# Editing a minibinder against an archaeal HEPN domain protein

Here is our target, a HEPN domain-containing protein from Archaea: MAEQSQKNIEMAESFLKRAGHKLDEAKEHLKSSHYPESISASQECIELSIKAIFMLLQKEYPKKHEFKEEAFEAVLKKIPEKLKYLDFHKLYLYSKFWLSFYIVAKYGLEKIGVGPEKLFEKEEAELALKHADKCYYGASQLRNYMKHPW

And here is our starting binder, 82 residues long: EEEEEIDEEIFEEFVELFEELAKLAKKYSDKKGNPKFKEFGKQIYKLLEKAAETDDDKDKARYLEALFEALLAFLLEDLSDD

Here is the predicted structure of the unmutated complex.
Amino acid sequence: MAEQSQKNIEMAESFLKRAGHKLDEAKEHLKSSHYPESISASQECIELSIKAIFMLLQKEYPKKHEFKEEAFEAVLKKIPEKLKYLDFHKLYLYSKFWLSFYIVAKYGLEKIGVGPEKLFEKEEAELALKHADKCYYGASQLRNYMKHPW
Amino acid sequence: EEEEEIDEEIFEEFVELFEELAKLAKKYSDKKGNPKFKEFGKQIYKLLEKAAETDDDKDKARYLEALFEALLAFLLEDLSDD
Repeated sequence: MAEQSQKNIEMAESFLKRAGHKLDEAKEHLKSSHYPESISASQECIELSIKAIFMLLQKEYPKKHEFKEEAFEAVLKKIPEKLKYLDFHKLYLYSKFWLSFYIVAKYGLEKIGVGPEKLFEKEEAELALKHADKCYYGASQLRNYMKHPW
Repeated sequence: EEEEEIDEEIFEEFVELFEELAKLAKKYSDKKGNPKFKEFGKQIYKLLEKAAETDDDKDKARYLEALFEALLAFLLEDLSDD
């Protein structure tokens, strides 16, 4: 039990290390006015942060593009009381919002009839980065609490 | 350009995403007492219903654009602050 819990924490750490790198990439892309690339990096940071949360609390994580409502409700029930102020339900909503932009970035906007300039502007990139930072912070705080409860 | 089967699969993936978003927003509204999330969910379902009523690819694209615009407006107005 403790050994398996430690392995889950170590895997969550790996996801968070990658998430932190993606957050830095998103910041650099934003500085360079590479808004689609910044949004893509922000979404990757969000996804990795959510996977870390799942690993910490459910000992497994959903595969890409496969998020089941029941699995996340189980995660919400396990959020420590001291961390409920971080509103993990809203962090999950952020992940679903930005998943749609990841799909668009991967398959192109023209195939679905939406102009790329409307979805990949500075304001959207700034918002995605803000949400990625919140998801990363929330997952990091959960990891820290799981290692050293307070 | 003319990759209708791939476009249909992508279209259905977005429909599923927006349906899930609307459900999550409604649950969040019910839990937190924030009616703007419930209103957002209703707006999304209305647009999805219109998208389902047409077989015209131009109409479907127009409704997807409206869905993304509704999503972004909601994020910028209702989720911008804490």

The site is mostly helical. The target offers hydrophobic side chains such as Leu93, Phe97, Phe101 and Val104, with Ser100 among them and charged residues around them. The binder meets it mainly through its first and third helices.

Every structure and outcome here is computed rather than measured, so changes in binding reflect how a model judges each interface. Each round edits the best design so far, which we call the parent sequence.

## Serine in place of Leu17

Scored against the target, this variant shows a predicted gain in affinity. The first-helix leucine rests against the target's Leu99 and Ser100, whereas serine hydrogen-bonds to Ser100. A small polar partner plausibly suits that hydroxyl better. We carry the edit forward.

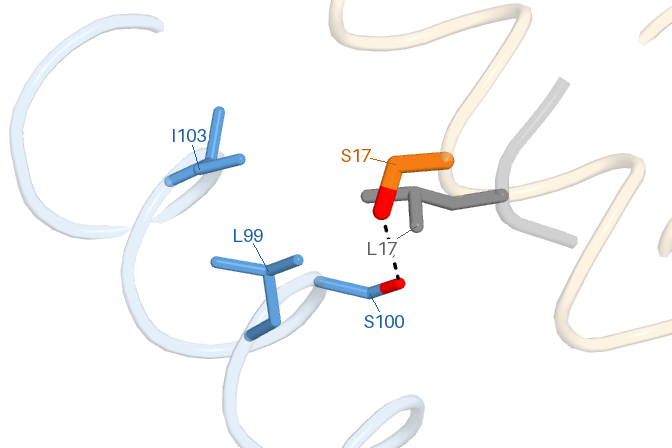
Serine (orange) in place of Leu17 (gray), with the target's Leu99, Ser100 and Ile103 in blue. Here and below, any dashes link polar atoms that lie close in one sampled model; some don't hold up in repeat predictions, and the text doesn't count them.

## Glutamate in place of Leu21, leucine in place of Phe37, lysine in place of Leu76, glycine in place of Ser80

Our model suggests that these edits hinder recognition. Glu21 adds a hydrogen bond to the target's Ser100, and Lys76 a salt bridge to its Glu124, but Leu37 and Gly80 let go of the target's Leu93 and Leu127. We cannot assign the blame, and the parent sequence stays.

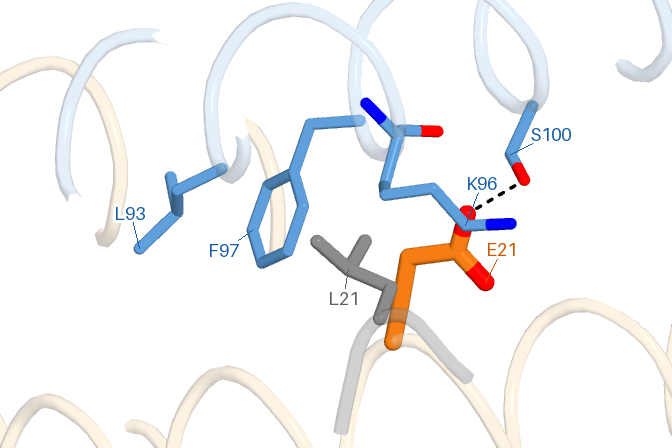
Glutamate in place of Leu21, near the target's Lys96, Phe97 and Ser100.

## Threonine in place of Ile6

This binder is predicted to bind far more loosely. Ile6, early in the first helix, only grazes the target's Ile112. Threonine makes no lasting contact, and the binder shifts position. So faint a contact hardly explains so large a loss.

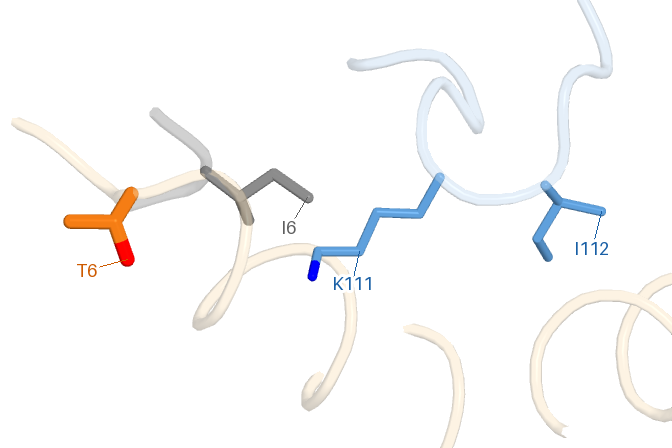
Threonine in place of Ile6, near the target's Lys111 and Ile112.

## Tyrosine in place of Leu75

Here we compute a loss in affinity. In the third helix, Leu75 nestles against the target's Phe97, Trp98 and Leu127. Tyrosine keeps Phe97 but trades the others for Leu93, and the binder moves, losing its Ser17 hydrogen bond. The ring probably fits this spot poorly.

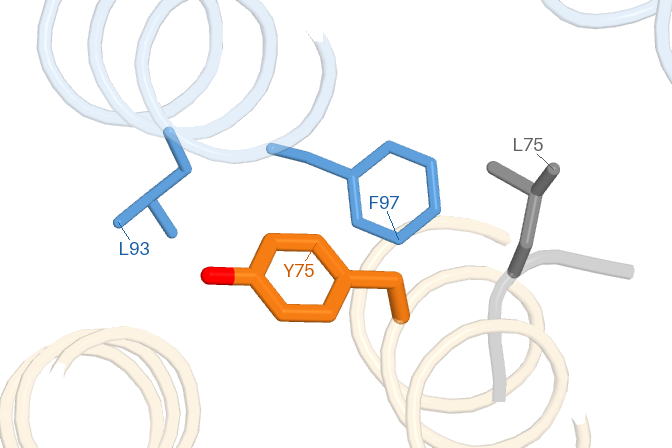
Tyrosine in place of Leu75, by the target's Leu93 and Phe97, with the old binder laid onto the new pose.

## Glycine in place of Ala61

The model suggests that glycine hinders recognition. Both residues merely brush the target's Ile112, so the contacts offer no explanation. Glycine's flexibility may unsettle the third helix.

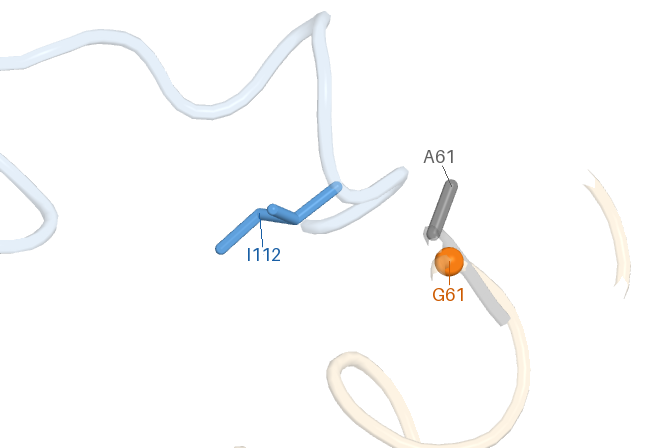
Glycine in place of Ala61, near the target's Ile112.

## Arginine in place of Leu75

With arginine, predicted binding is far looser, and the model cannot place the binder reliably. A long, charged side chain presumably suits the target's hydrophobic Phe97, Trp98 and Leu127 badly.

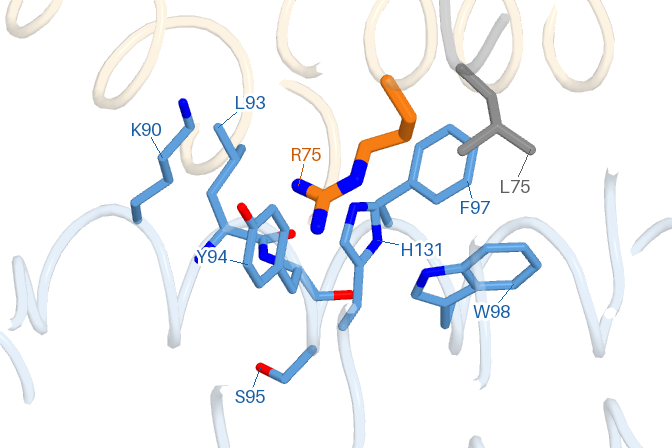
Arginine in place of Leu75, laid onto the earlier pose near the target's Tyr94, Phe97 and Trp98.

## Isoleucine in place of Leu75

This variant shows a large predicted loss in affinity, again without a dependable pose. Isoleucine matches leucine in size and greasiness but branches closer to the backbone. Shape, then, seems to matter too.

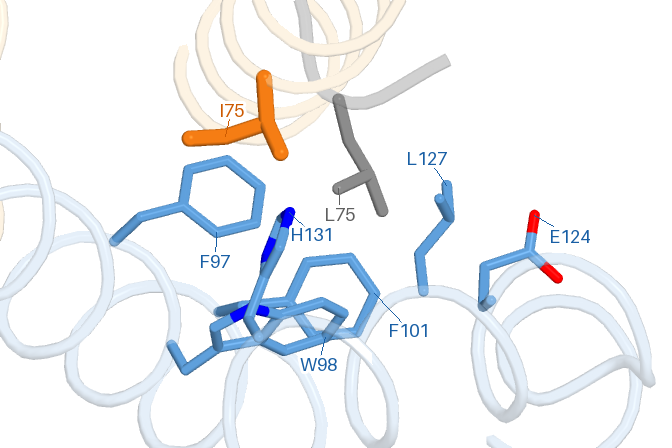
Isoleucine in place of Leu75, laid onto the earlier pose near the target's Phe97, Trp98 and Leu127.

## Methionine in place of Leu71

Our model suggests that methionine enhances recognition. Like leucine, it lies against the target's Phe97, Ser100 and Phe101, and its flexible chain may settle better between the rings. Elsewhere, the binder's Phe40 regains contact with the target's Phe97. This becomes the parent sequence.

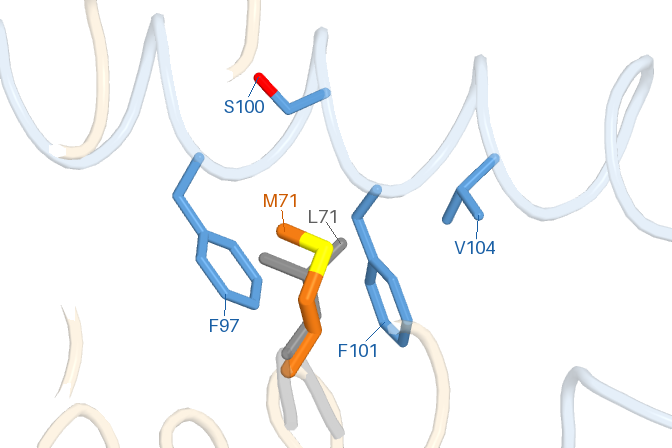
Methionine in place of Leu71, beside the target's Phe97, Ser100 and Phe101.

## Valine in place of Tyr28

We predict far looser binding, with no trustworthy placement. In the first helix, Tyr28 hydrogen-bonds to the target's Asp87 and leans on its His89, Lys90 and Leu93. Valine lacks both the hydroxyl and the reach, which this parent sequence appears to need.

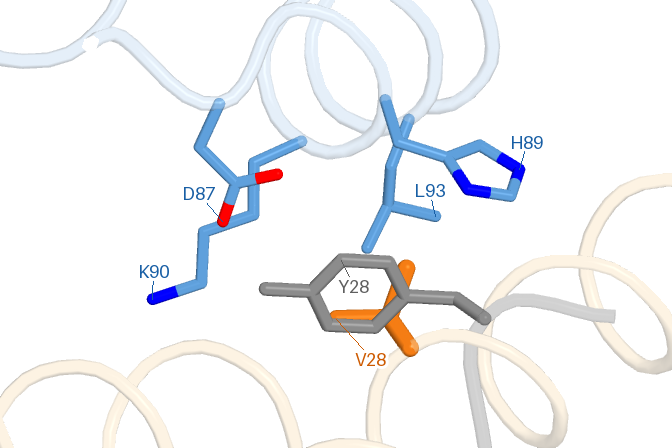
Valine in place of Tyr28, near the target's Asp87, His89, Lys90 and Leu93.

## Valine in place of Ser17

The computed result is a large loss in affinity. Valine touches the target's Leu99, Ser100 and Ile103 but gives up hydrogen bonding to Ser100. As with leucine, hydrophobic contact seems a poor substitute.

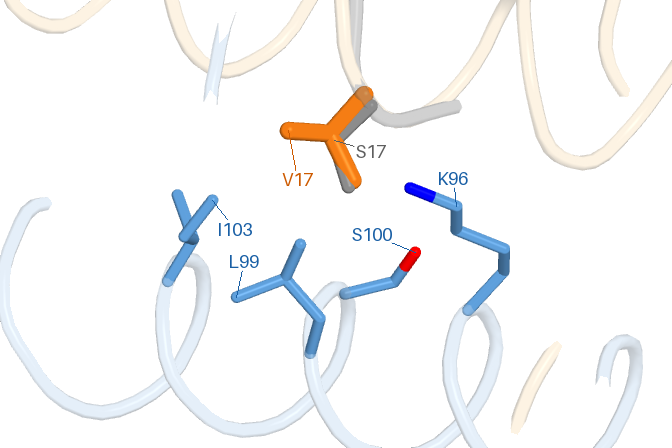
Valine in place of Ser17, beside the target's Leu99, Ser100 and Ile103.

## Histidine in place of Leu24

The model suggests that histidine hinders recognition. The first-helix leucine contacts the target's Phe72, His89, Tyr92, Leu93 and Lys96. Histidine keeps Tyr92 and Lys96 and picks up Glu69, but loses the rest. A polar ring may sit awkwardly here.

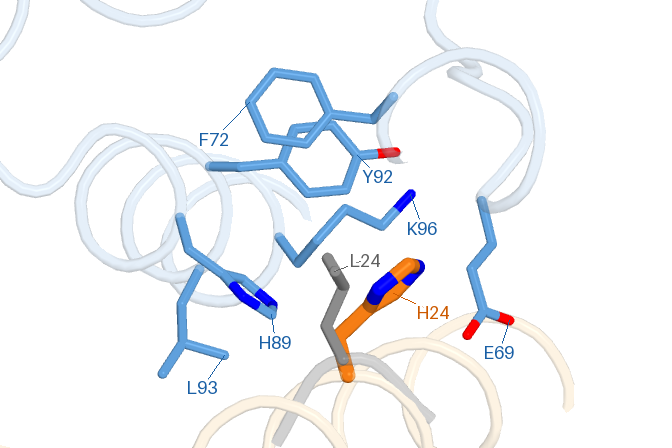
Histidine in place of Leu24, near the target's Glu69, Tyr92, Leu93 and Lys96.

## Tryptophan in place of Phe14, histidine in place of Ser17, isoleucine in place of Leu21, asparagine in place of Lys23

This binder is expected to bind more loosely. Trp14 and His17 touch more of the target, His17 still hydrogen-bonding to its Ser100, while Ile21 and Asn23 change little. Farther along, the binder's Lys32 loses its salt bridge to the target's Asp87. Added bulk may disturb the helix's seating, though no edit is isolated.

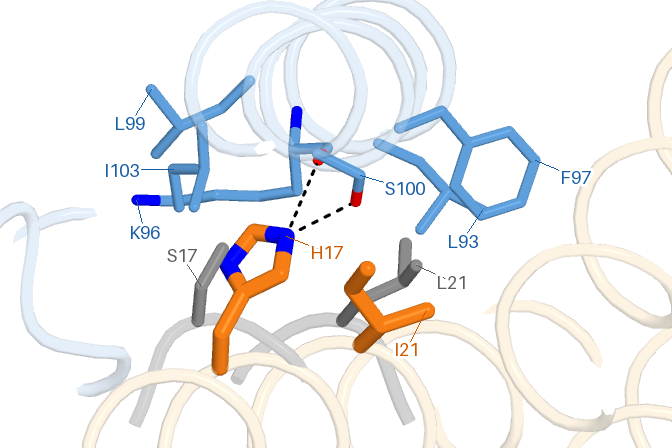
Histidine in place of Ser17 and isoleucine in place of Leu21, near the target's Lys96, Phe97 and Ser100.

## Serine in place of Tyr28

We compute a large loss in affinity, and the pose is uncertain. Serine keeps a hydroxyl but is probably too short to reach the target's Asp87 or cover its Leu93.

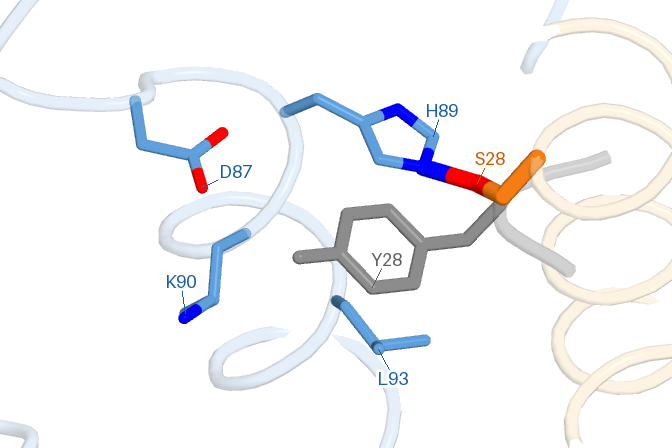
Serine in place of Tyr28, near the target's Asp87, His89 and Leu93.

## Methionine in place of Phe18, alanine in place of Leu24, valine in place of Tyr28, alanine in place of Glu65

Our model suggests that this combination enhances recognition, and it becomes the parent sequence. Each edited position touches less. Met18 only skims the target's Ser100, Ala24 retains its Tyr92 and Leu93, Val28 its His89 and Leu93, and Ala65 its Ile112. Meanwhile, the binder's Glu20 gains a hydrogen bond to the backbone of the target's Glu69, despite nearing the like-charged Glu70.

Remember that Val28 alone brings a large predicted loss. Perhaps trimming several side chains together lets the helix reseat, but no single edit earns the credit.

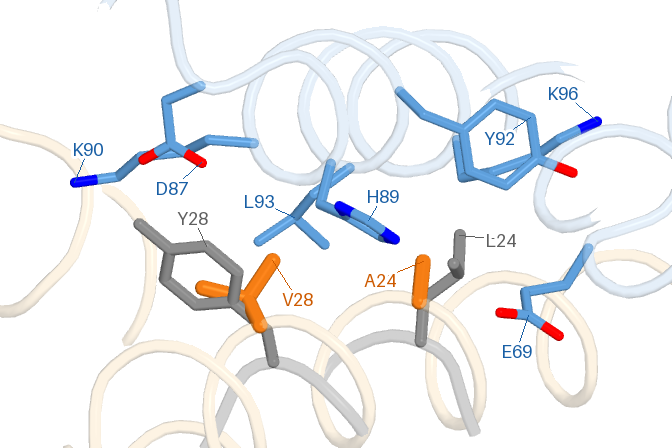
Alanine in place of Leu24 and valine in place of Tyr28, near the target's His89, Tyr92 and Leu93.

## Tyrosine in place of Ser17, aspartate in place of Lys27, threonine in place of Ala65, glutamine in place of Asp82

Predicted binding is far looser, with no reliable pose. Tyr17 may crowd the target's Ser100, and Asp27 may repel its Glu73, which the lysine touches. We cannot separate these effects from the other edits.

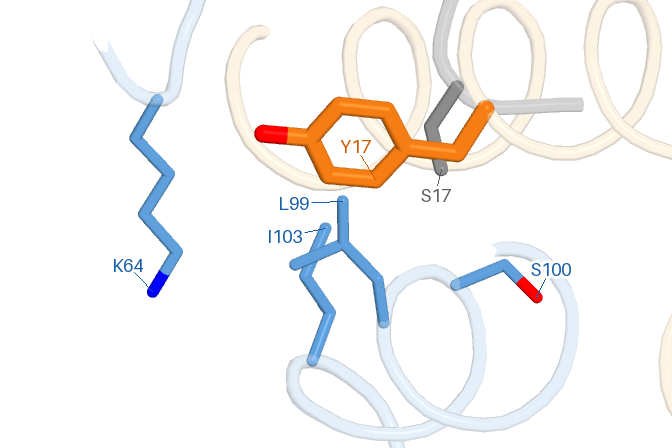
Tyrosine in place of Ser17, near the target's Leu99, Ser100 and Ile103.

## Asparagine in place of Leu75

This variant shows a large computed loss in affinity and no convincing placement. Asparagine roughly resembles leucine in outline, but its polar amide is likely a poor partner for the target's Phe97, Trp98 and Leu127.

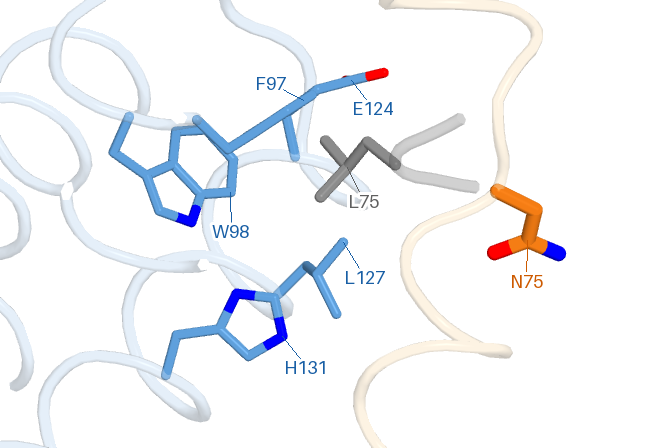
Asparagine in place of Leu75, near the target's Phe97, Trp98 and Leu127.

## Aspartate in place of Ser17, leucine in place of Ala24, glutamine in place of Phe74, serine in place of Leu75

The model suggests that these edits greatly hinder recognition, and it settles on no pose. Gln74 and Ser75 remove hydrophobic partners of the target's Phe97, Asp17 brings charge beside its Ser100, and Leu24 restores bulk. Any of them could contribute.

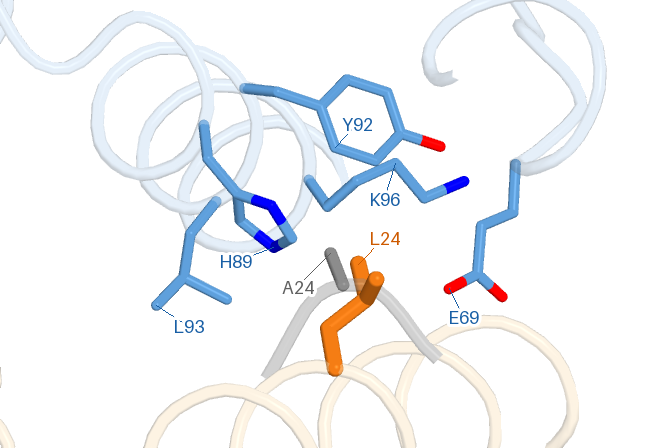
Leucine in place of Ala24, near the target's His89, Tyr92 and Leu93.

## What this target wants

Our best design carries Ser17, Met18, Ala24, Val28, Ala65 and Met71. Its modelled interface is confident, and its predicted binding is far better than at the start.

Here is its sequence: EEEEEIDEEIFEEFVESMEELAKAAKKVSDKKGNPKFKEFGKQIYKLLEKAAETDDDKDKARYLAALFEAMLAFLLEDLSDD

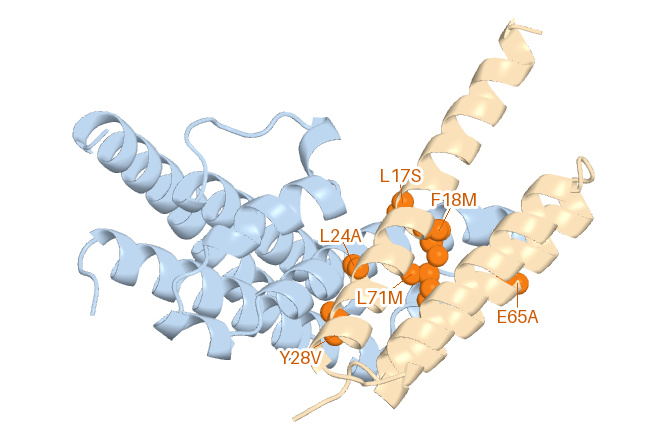
The final complex, with the target pale blue, the binder pale orange and the changed side chains as orange spheres.

The predictions favor hydrophobic cover for the target's Phe97, supplied by the binder's Leu21, Met71, Phe74 and Leu75. At binder position 75 they favor leucine specifically, over aromatic, charged, polar or even isomeric replacements. Opposite the target's Ser100, they favor a small hydrogen-bonding serine at binder position 17.

Near the target's Leu93, they favor either the binder's Leu24 with Tyr28 or, better, Ala24 with Val28 alongside Met18 and Ala65. They argue against shrinking Tyr28 alone, and against assuming that lightly touching residues such as the binder's Ile6 and Ala61 are free to change.